A threonine on one helix of the target, an XRE family transcriptional regulator from Alteromonadales, sits where the CDR2 and CDR3 loops of a 124-residue nanobody meet. Every structure and binding effect described here is a computer prediction, with nothing measured.

Target sequence: MQVKSFFTERLKQARQSMKISQKDLGIKIGIDPGSASGRMNHYETGRHMPDIAILKKMATELNVPVNYFFCESEESATLACLIDKLDENGKRKLIQLLQAK

Starting nanobody, numbered sequentially along the chain: QVQLQESGGGLVQAGESLRLSCAASGGTSSIKAMGWFRQAPGKEREFVASINLLLERTYAMDFVKGRFTISRDNSKNTLYLQMNSLKPEDTAVYYCAATEKIRFILDEKSADYWGQGTQVTVSS

Modelled complex:
Amino acid sequence: MQVKSFFTERLKQARQSMKISQKDLGIKIGIDPGSASGRMNHYETGRHMPDIAILKKMATELNVPVNYFFCESEESATLACLIDKLDENGKRKLIQLLQAK
Amino acid sequence: QVQLQESGGGLVQAGESLRLSCAASGGTSSIKAMGWFRQAPGKEREFVASINLLLERTYAMDFVKGRFTISRDNSKNTLYLQMNSLKPEDTAVYYCAATEKIRFILDEKSADYWGQGTQVTVSS
Repeated sequence: MQVKSFFTERLKQARQSMKISQKDLGIKIGIDPGSASGRMNHYETGRHMPDIAILKKMATELNVPVNYFFCESEESATLACLIDKLDENGKRKLIQLLQAK
Repeated sequence: QVQLQESGGGLVQAGESLRLSCAASGGTSSIKAMGWFRQAPGKEREFVASINLLLERTYAMDFVKGRFTISRDNSKNTLYLQMNSLKPEDTAVYYCAATEKIRFILDEKSADYWGQGTQVTVSS
């Protein structure tokens, strides 16, 4: 079992995937530029947990669904991202496929 | 059996670019992630960059600060690492790795297959 929460690893991984610094992400989600780097570092190290409003903004900027941050397995996190790319018709088809199991 | 062959290493001057290639062969349809590691003299092998092949989503460590880009060719059998603005600190043997596990970032334990490595030397 890891010492860090899954949230901190997921946030760091998604930010690195977008090739964006902690400071730039903080600014993009509306944190004052003077405190953006520090506040984002506290989120990534687990010193503070962002509220729902900040989570939604981070998810949008990082192009991941909010639930991605809380997926314990790599499979679940990958699945969350794949499902988020589907339109509503694609999601309905997936629901039908899974119900047939 | 999956086999990985790196190429493209060499000696370059600081500030120049190199593109490393990793050709994958064998039962490659089972591979879910690929990536690059490096090992500088006297140091532990460290993760550099990876790609989740199901999402085509890439990751690179902060120490490369956007200078390195991981990508694949159209056939998806070759993984690239484009290395720009090279520094002497980038001098290392670079290894290609692959796994049948779903991964966003690779580590030594999750990598199922390794290449032999290719030397990159950056002179000042």

That threonine is Thr78, flanked on the target by Glu74 and Glu75 on one side and Cys81 and Leu82 on the other. Another helix contributes Gln13 and Ser17. Binder positions 52 to 59 lie in CDR2, and 102 to 112 in CDR3. Each trial is compared with the baseline, the best design so far.

The first trial puts tryptophan in place of the binder's Arg57, which rests against the target's Ser17 and hydrogen-bonds to the backbone of Leu62. The substitution is predicted to enhance affinity and enters the baseline. The indole reaches the target's Gln13, Ala14, Ser17, Val64, Tyr68 and Cys81. Covering this partly nonpolar patch with a broad, rigid ring probably outweighs the losses, which include the arginine's hydrogen bond and another from binder Thr58 to Ser17.

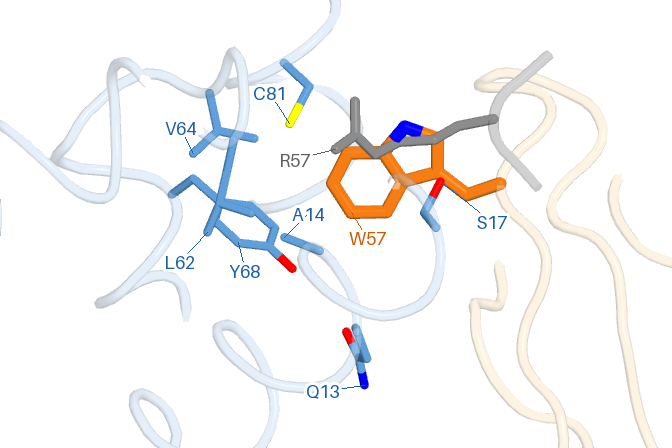
Tryptophan in place of Arg57, with the old side chain gray, the new one orange, and target residues including Ala14, Ser17, Val64 and Tyr68 blue. Only one of the repeated predictions is pictured each time, with dashes for its possible hydrogen bonds; the text goes by what most predictions agree on, which may be fewer bonds.

Next comes phenylalanine in place of the binder's Leu54, which leans on Thr78. Computationally, this binder compares very unfavorably with the baseline and is dropped. It has no reliable docked position, so there are no new contacts to read, but the ring may be too bulky here.

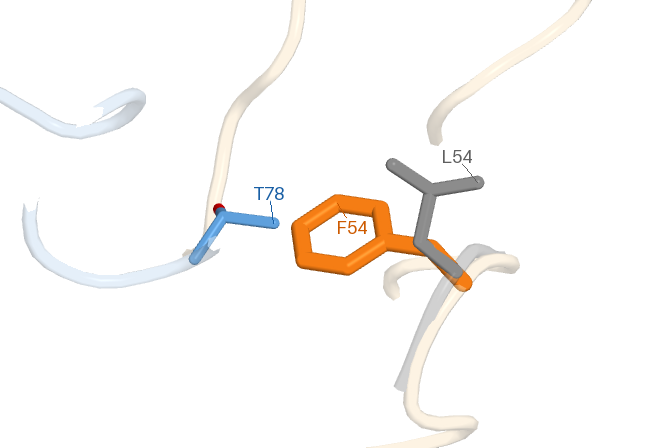
Phenylalanine in place of Leu54, beside target Thr78.

The binder's Asn52 hydrogen-bonds to Thr78, and the next trial puts glutamine in its place. The variant is predicted to bind about as tightly as the baseline and is not kept. The longer amide makes the same bond, which probably explains the tie. Elsewhere, binder Ile102 gains contact with Glu74, while binder Tyr59, Ala60 and Asp62 lose their respective links to the target's Gln13, Gln16 and Lys12.

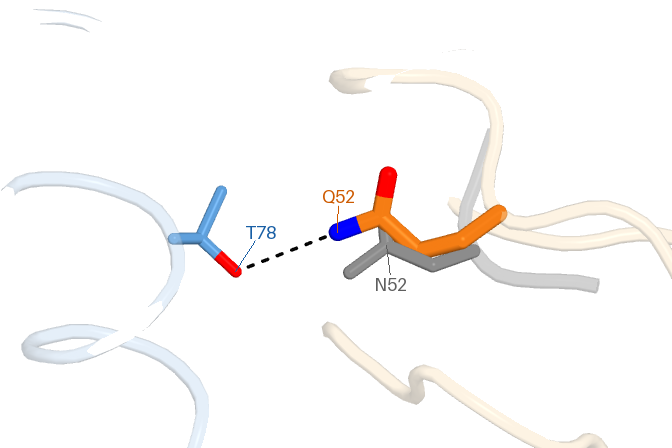
Glutamine in place of Asn52, beside target Thr78.

Glutamate then goes in place of the binder's Asp112, which has no steady contact with the target. Modelled engagement is comparable to the baseline, so aspartate stays. Glutamate keeps the charge and likewise finds no partner, though Ile102 again picks up Glu74.

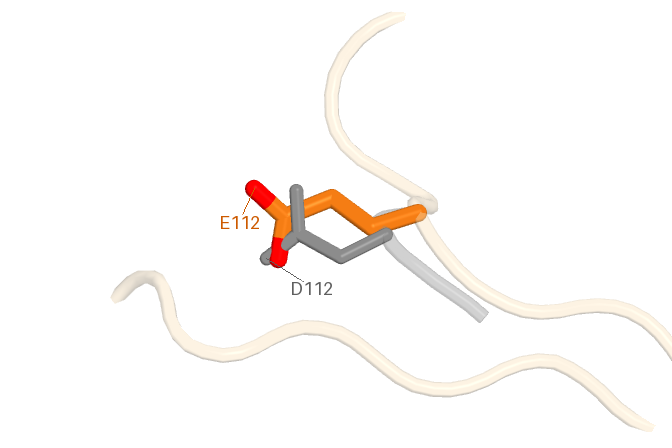
Glutamate in place of Asp112, with no target residue close enough to draw.

Glycine in place of the binder's Glu56 removes a CDR2 side chain that makes no lasting contact. The computed effect on affinity is neutral, and the baseline stands. Glycine makes no contact either, and Ile102 once more meets Glu74. The acidic side chain appears dispensable.

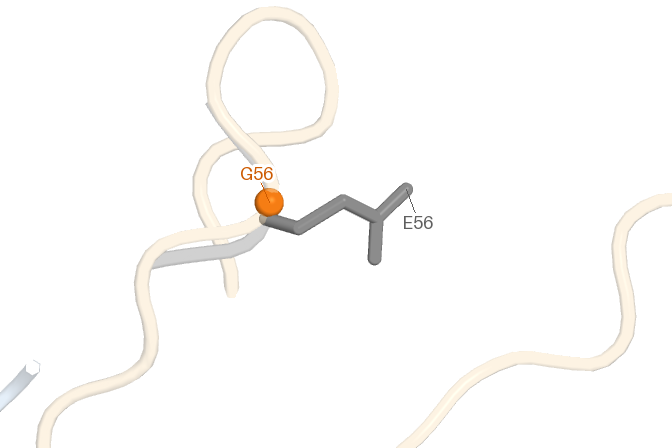
Glycine in place of Glu56, with no target residue close enough to draw.

The next trial combines glutamine in place of Asn52, isoleucine in place of Leu54, glycine in place of Glu56 and lysine in place of Ile105. The old residues at 52 and 54 touch Thr78, Glu56 is free, and Ile105 only grazes Gln13 and Glu74. The computed binding compares favorably with the baseline, and all four are carried forward.

Gln52 keeps the hydrogen bond, Ile54 reaches Leu82 as well as Thr78, and neither Gly56 nor Lys105 holds a contact. Ile102 trades Thr78 for Glu74. The added nonpolar packing at 54 is a plausible reason, especially as the substitutions at 52 and 56 are neutral alone, but it cannot be separated from the lysine or a joint effect.

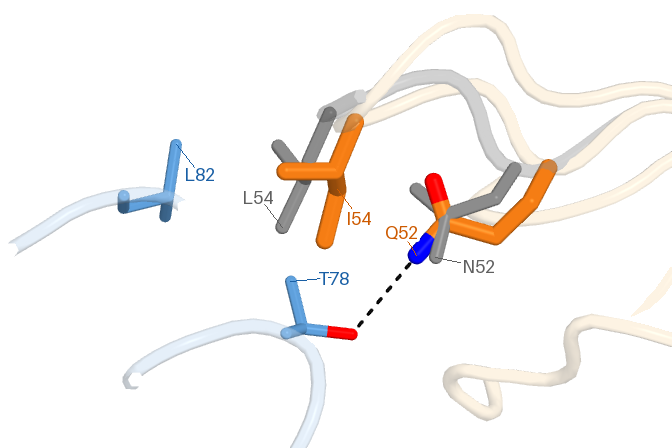
Isoleucine in place of Leu54 and glutamine in place of Asn52, with target Thr78 and Leu82.

Tyrosine in place of the binder's Leu55 is paired with arginine in place of Tyr59. The leucine lies against Thr78, Cys81 and Leu82, and Tyr59 against the target's Lys12, Gln13 and Gln16. This variant is predicted to bind far less tightly and is set aside. Its placement is uncertain; crowding at 55 or a positive charge near Lys12 could be responsible.

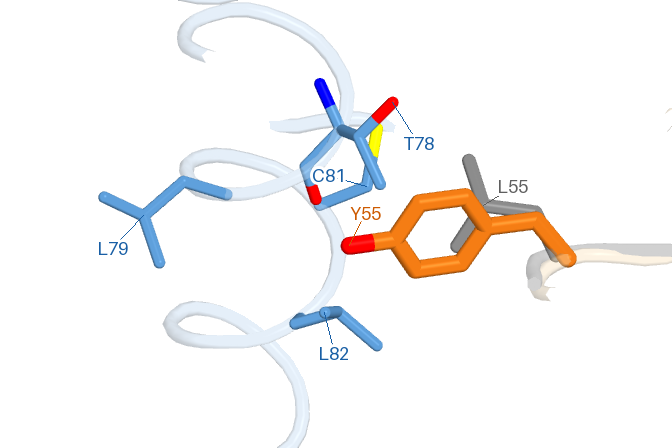
Tyrosine in place of Leu55, laid onto the earlier design's pose, with target Thr78, Cys81 and Leu82.

Arginine in place of the binder's Trp57 comes with proline in place of Arg103. The tryptophan covers the patch around Ala14 and Val64, while Arg103 just brushes Glu74. Predicted engagement is greatly reduced, and neither is retained. No dependable complex emerges. Losing the indole probably costs packing, and proline may also constrain the CDR3 backbone.

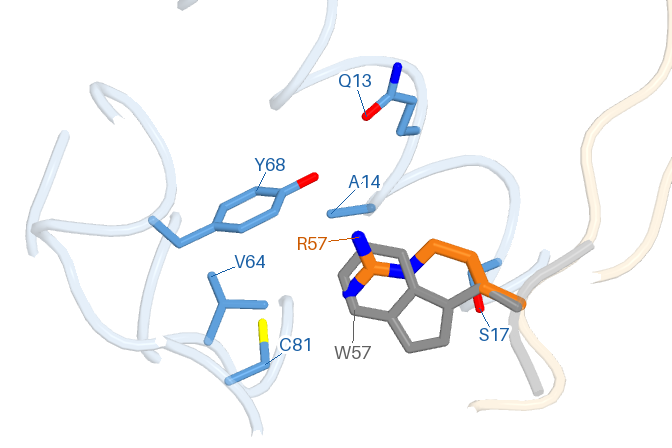
Arginine in place of Trp57, laid onto the earlier design's pose, with target Ala14, Ser17, Val64 and Tyr68.

Another trial puts aspartate in place of Leu55, tyrosine in place of Thr58, glutamate in place of Ile102 and tyrosine in place of Arg103. In the baseline, Leu55 covers Thr78, Cys81 and Leu82, Thr58 hydrogen-bonds to the target's Lys19, Ile102 lies along Glu74 and Glu75, and Arg103 skims Glu74. The set is classed as strongly affinity-reducing in the prediction and is discarded. The binder's position is unresolved, but one carboxylate on a nonpolar surface and another beside the target's glutamates are both plausible liabilities.

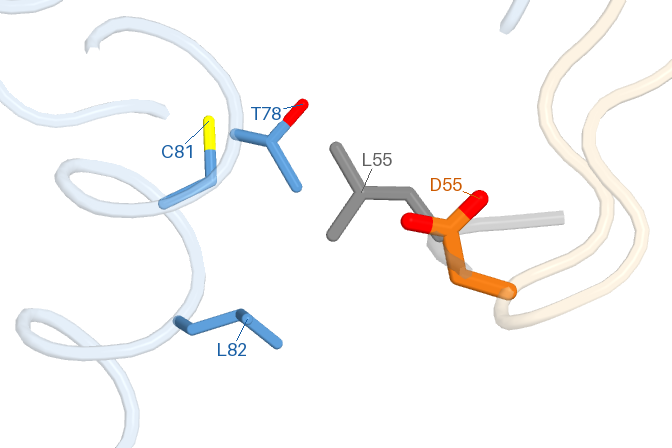
Aspartate in place of Leu55, laid onto the earlier design's pose, with target Thr78, Cys81 and Leu82.

Within CDR2, the next trial has asparagine in place of Gln52, asparagine in place of Leu55, glutamine in place of Trp57 and leucine in place of Tyr59. Between them, the old residues bond to Thr78 and pack against both helices. Computationally, this binder fares far worse than the baseline, which stays. It cannot be docked with confidence. Asparagine has already served at 52, so suspicion falls more on the polar amides at 55 and 57 and the ring lost at 59.

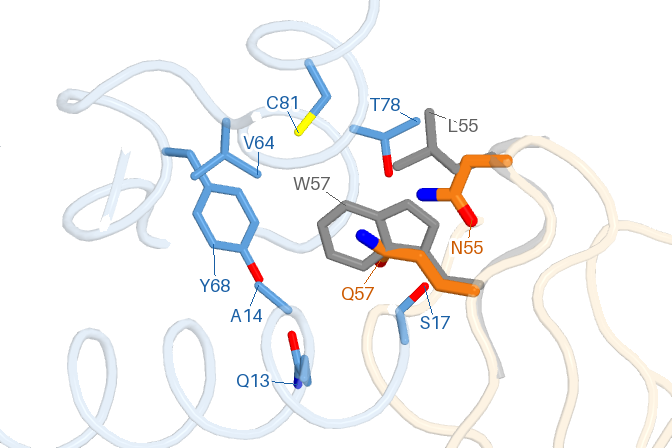
Glutamine in place of Trp57 and asparagine in place of Leu55, laid onto the earlier design's pose, with target Val64, Tyr68, Thr78 and Cys81.

Tyrosine goes in place of both Ile54 and Phe104. The isoleucine touches Thr78 and Leu82; the phenylalanine packs against Gln13, Glu74 and Ala77, with its backbone hydrogen-bonded to Glu74. The variant is expected to bind much less tightly and is not adopted. Tyr54 keeps only Thr78. Tyr104 stays on Gln13 and bonds to Gln16 but leaves Glu74 and Ala77, while binder Tyr59 and Ala60 also lose contacts. The hydroxyl may draw the ring at 104 out of its seat, though an aromatic at 54 is already suspect.

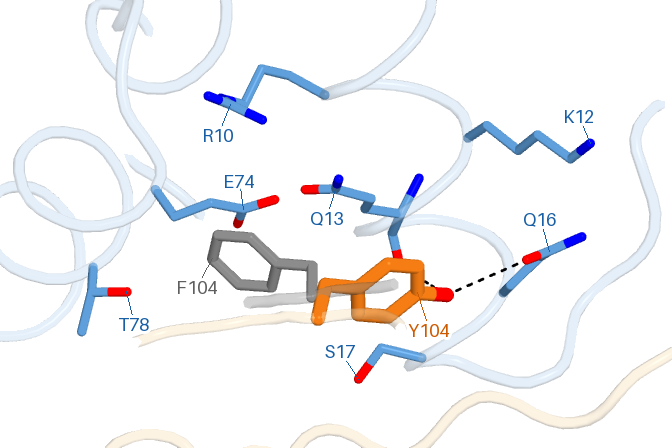
Tyrosine in place of Phe104, with target residues including Gln13, Gln16, Glu74 and Thr78.

Leucine in place of Ile54, arginine in place of Trp57 and isoleucine in place of Lys105 restore starting residues, alongside proline in place of Ile102. Lys105 is free, but the others touch Thr78 and Leu82, the Ala14 patch, and Glu74 and Glu75, respectively. Modelled engagement falls far below the baseline, and the set is dropped. With no trustworthy arrangement to inspect, the missing indole and the proline are only candidate causes.

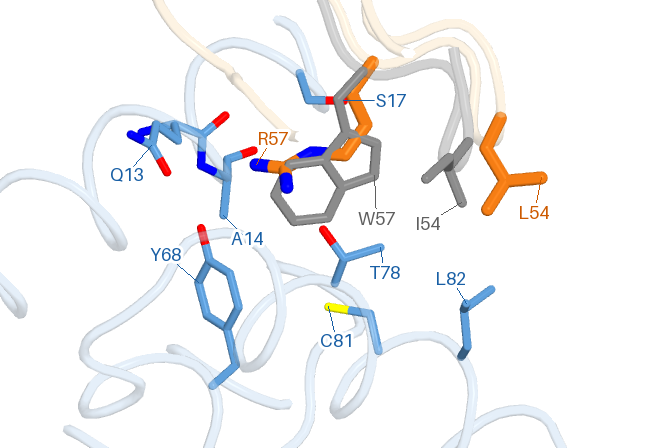
Arginine in place of Trp57 and leucine in place of Ile54, laid onto the earlier design's pose, with target Ala14, Tyr68, Thr78 and Leu82.

Phenylalanine in place of Trp57 is tried with aspartate in place of Tyr59, changing the rings that cover the helix from Lys12 to Ser17. The pair is predicted to reduce affinity sharply and is not kept. The model finds no convincing way to seat the binder. Both substitutions shrink the packing surface, so this does not tell us whether phenylalanine alone would serve at 57.

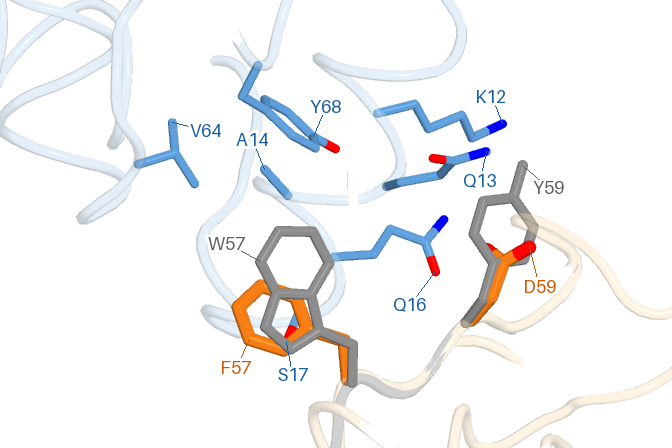
Phenylalanine in place of Trp57 and aspartate in place of Tyr59, laid onto the earlier design's pose, with target Lys12, Gln13, Gln16 and Val64.

Next are threonine in place of Gln52, proline in place of Leu55, serine in place of Thr58 and valine in place of Ile102. The old residues bond to Thr78 and Lys19 and pack along the helix from Glu74 to Leu82. Computed binding compares very poorly with the baseline, which is unchanged. The docking is again unreliable. Every side chain gets smaller, and proline may also distort CDR2.

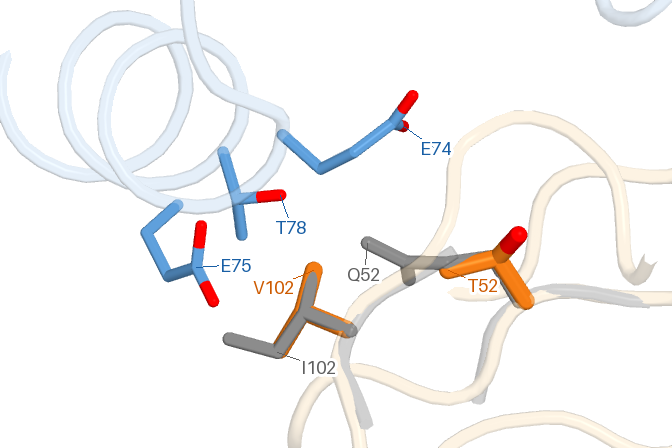
Valine in place of Ile102 and threonine in place of Gln52, laid onto the earlier design's pose, with target Glu74, Glu75 and Thr78.

Phenylalanine in place of Leu55, which meets Thr78, Cys81 and Leu82, accompanies valine in place of Ile102, which meets Glu74 and Glu75. This variant is predicted to bind far more weakly and is set aside. Both new residues keep the old partners: Phe55 adds the target's Lys85, Val102 adds Thr78, and binder Phe104 reaches Tyr68. However, Gln52 loses its bond to Thr78, Ile54 loses Leu82 and Trp57 loses Cys81. The larger ring may push its neighbors off the helix, although valine's share is unknown.

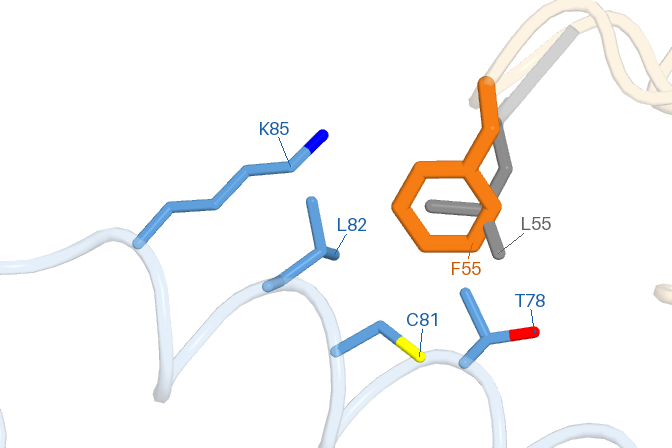
Phenylalanine in place of Leu55, with target Thr78, Cys81, Leu82 and Lys85.

Arginine in place of Trp57 is now tried alone, taking the indole off the patch around Ala14, Val64 and Tyr68. Predicted engagement is greatly reduced, and tryptophan stays. The binder shifts, arginine keeps only Ser17 while bonding to the backbone of the target's Asn63, and Thr58 loses its bond to Lys19. This isolates position 57 and suggests that the indole helps hold CDR2 in place.

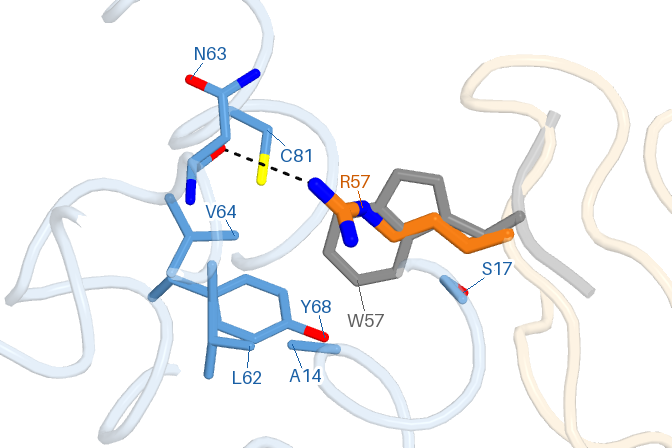
Arginine in place of Trp57, with target residues including Ser17, Asn63, Val64 and Tyr68.

Tyrosine in place of Gln52 comes with leucine in place of Ile54, glutamate in place of Gly56 and arginine in place of Trp57. Gly56 has no partner, while the others engage Thr78, Leu82 and the Ala14 patch. The computed effect is strongly affinity-reducing, and none is retained. No clear binding mode appears. Losing tryptophan could account for the drop, so little can be said about tyrosine at 52.

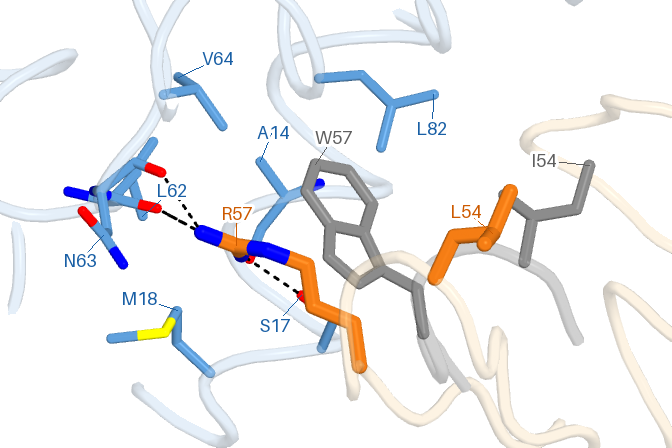
Arginine in place of Trp57 and leucine in place of Ile54, with target Ala14, Ser17, Val64 and Leu82.

Serine in place of the binder's Lys32, in CDR1, is paired with aspartate in place of Ser110. Neither old residue steadily touches the target. Computationally, this binder compares favorably with the baseline and replaces it. The new residues make no steady contact either. Thr58 gains backbone hydrogen bonds to Ser17 and Lys19, and Tyr59 bonds to the backbone of Gln13, while Tyr59 leaves Lys12, Ala60 leaves Gln16 and Ile102 leaves Glu74. The effect could run through loop shape or net charge, but the contacts do not explain it.

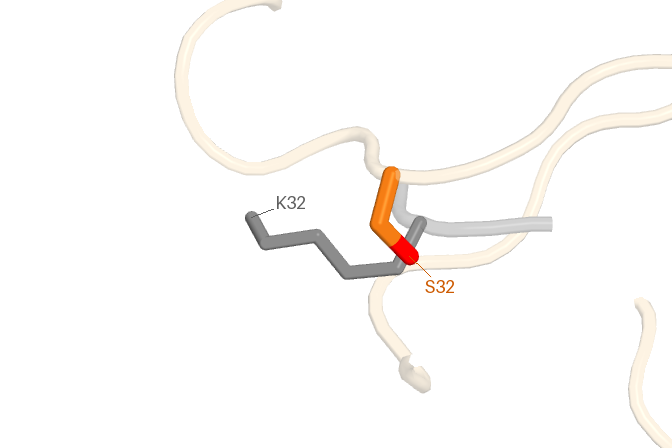
Serine in place of Lys32, with no target residue close enough to draw.

This is the best design of the run, with a confidently modelled interface and predicted binding far better than the start. It carries Ser32, Gln52, Ile54, Gly56, Trp57, Lys105 and Asp110.

Final sequence: QVQLQESGGGLVQAGESLRLSCAASGGTSSISAMGWFRQAPGKEREFVASIQLILGWTYAMDFVKGRFTISRDNSKNTLYLQMNSLKPEDTAVYYCAATEKIRFKLDEKDADYWGQGTQVTVSS

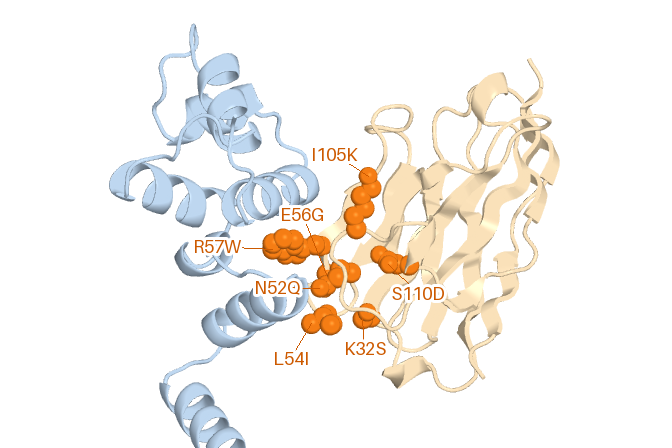
The final complex, with the target pale blue, the binder pale orange and the side chains that differ from the start as orange spheres.

The predictions favor a binder that bridges the two helices, above all with tryptophan at 57 over the target's Ala14, Val64, Tyr68 and Cys81. Around Thr78 and Leu82, they favor medium aliphatic side chains at 54 and 55, with either asparagine or glutamine at 52 to hydrogen-bond to the threonine. Binder Thr58 and Tyr59 supply hydrogen bonds and packing from Gln13 to Lys19. In CDR3, Ile102 packs against Glu75 and Thr78, Arg103 forms a salt bridge with Glu75, and Phe104 sits among Gln13, Glu74 and Ala77.

The clearest things to avoid are arginine at 57 and phenylalanine at 54. Aromatic or polar residues at 55, prolines in the contact loops, acid at 102, tyrosine at 104 and replacements for Tyr59 also accompany large predicted losses, but only in combinations, so each is a caution rather than a rule.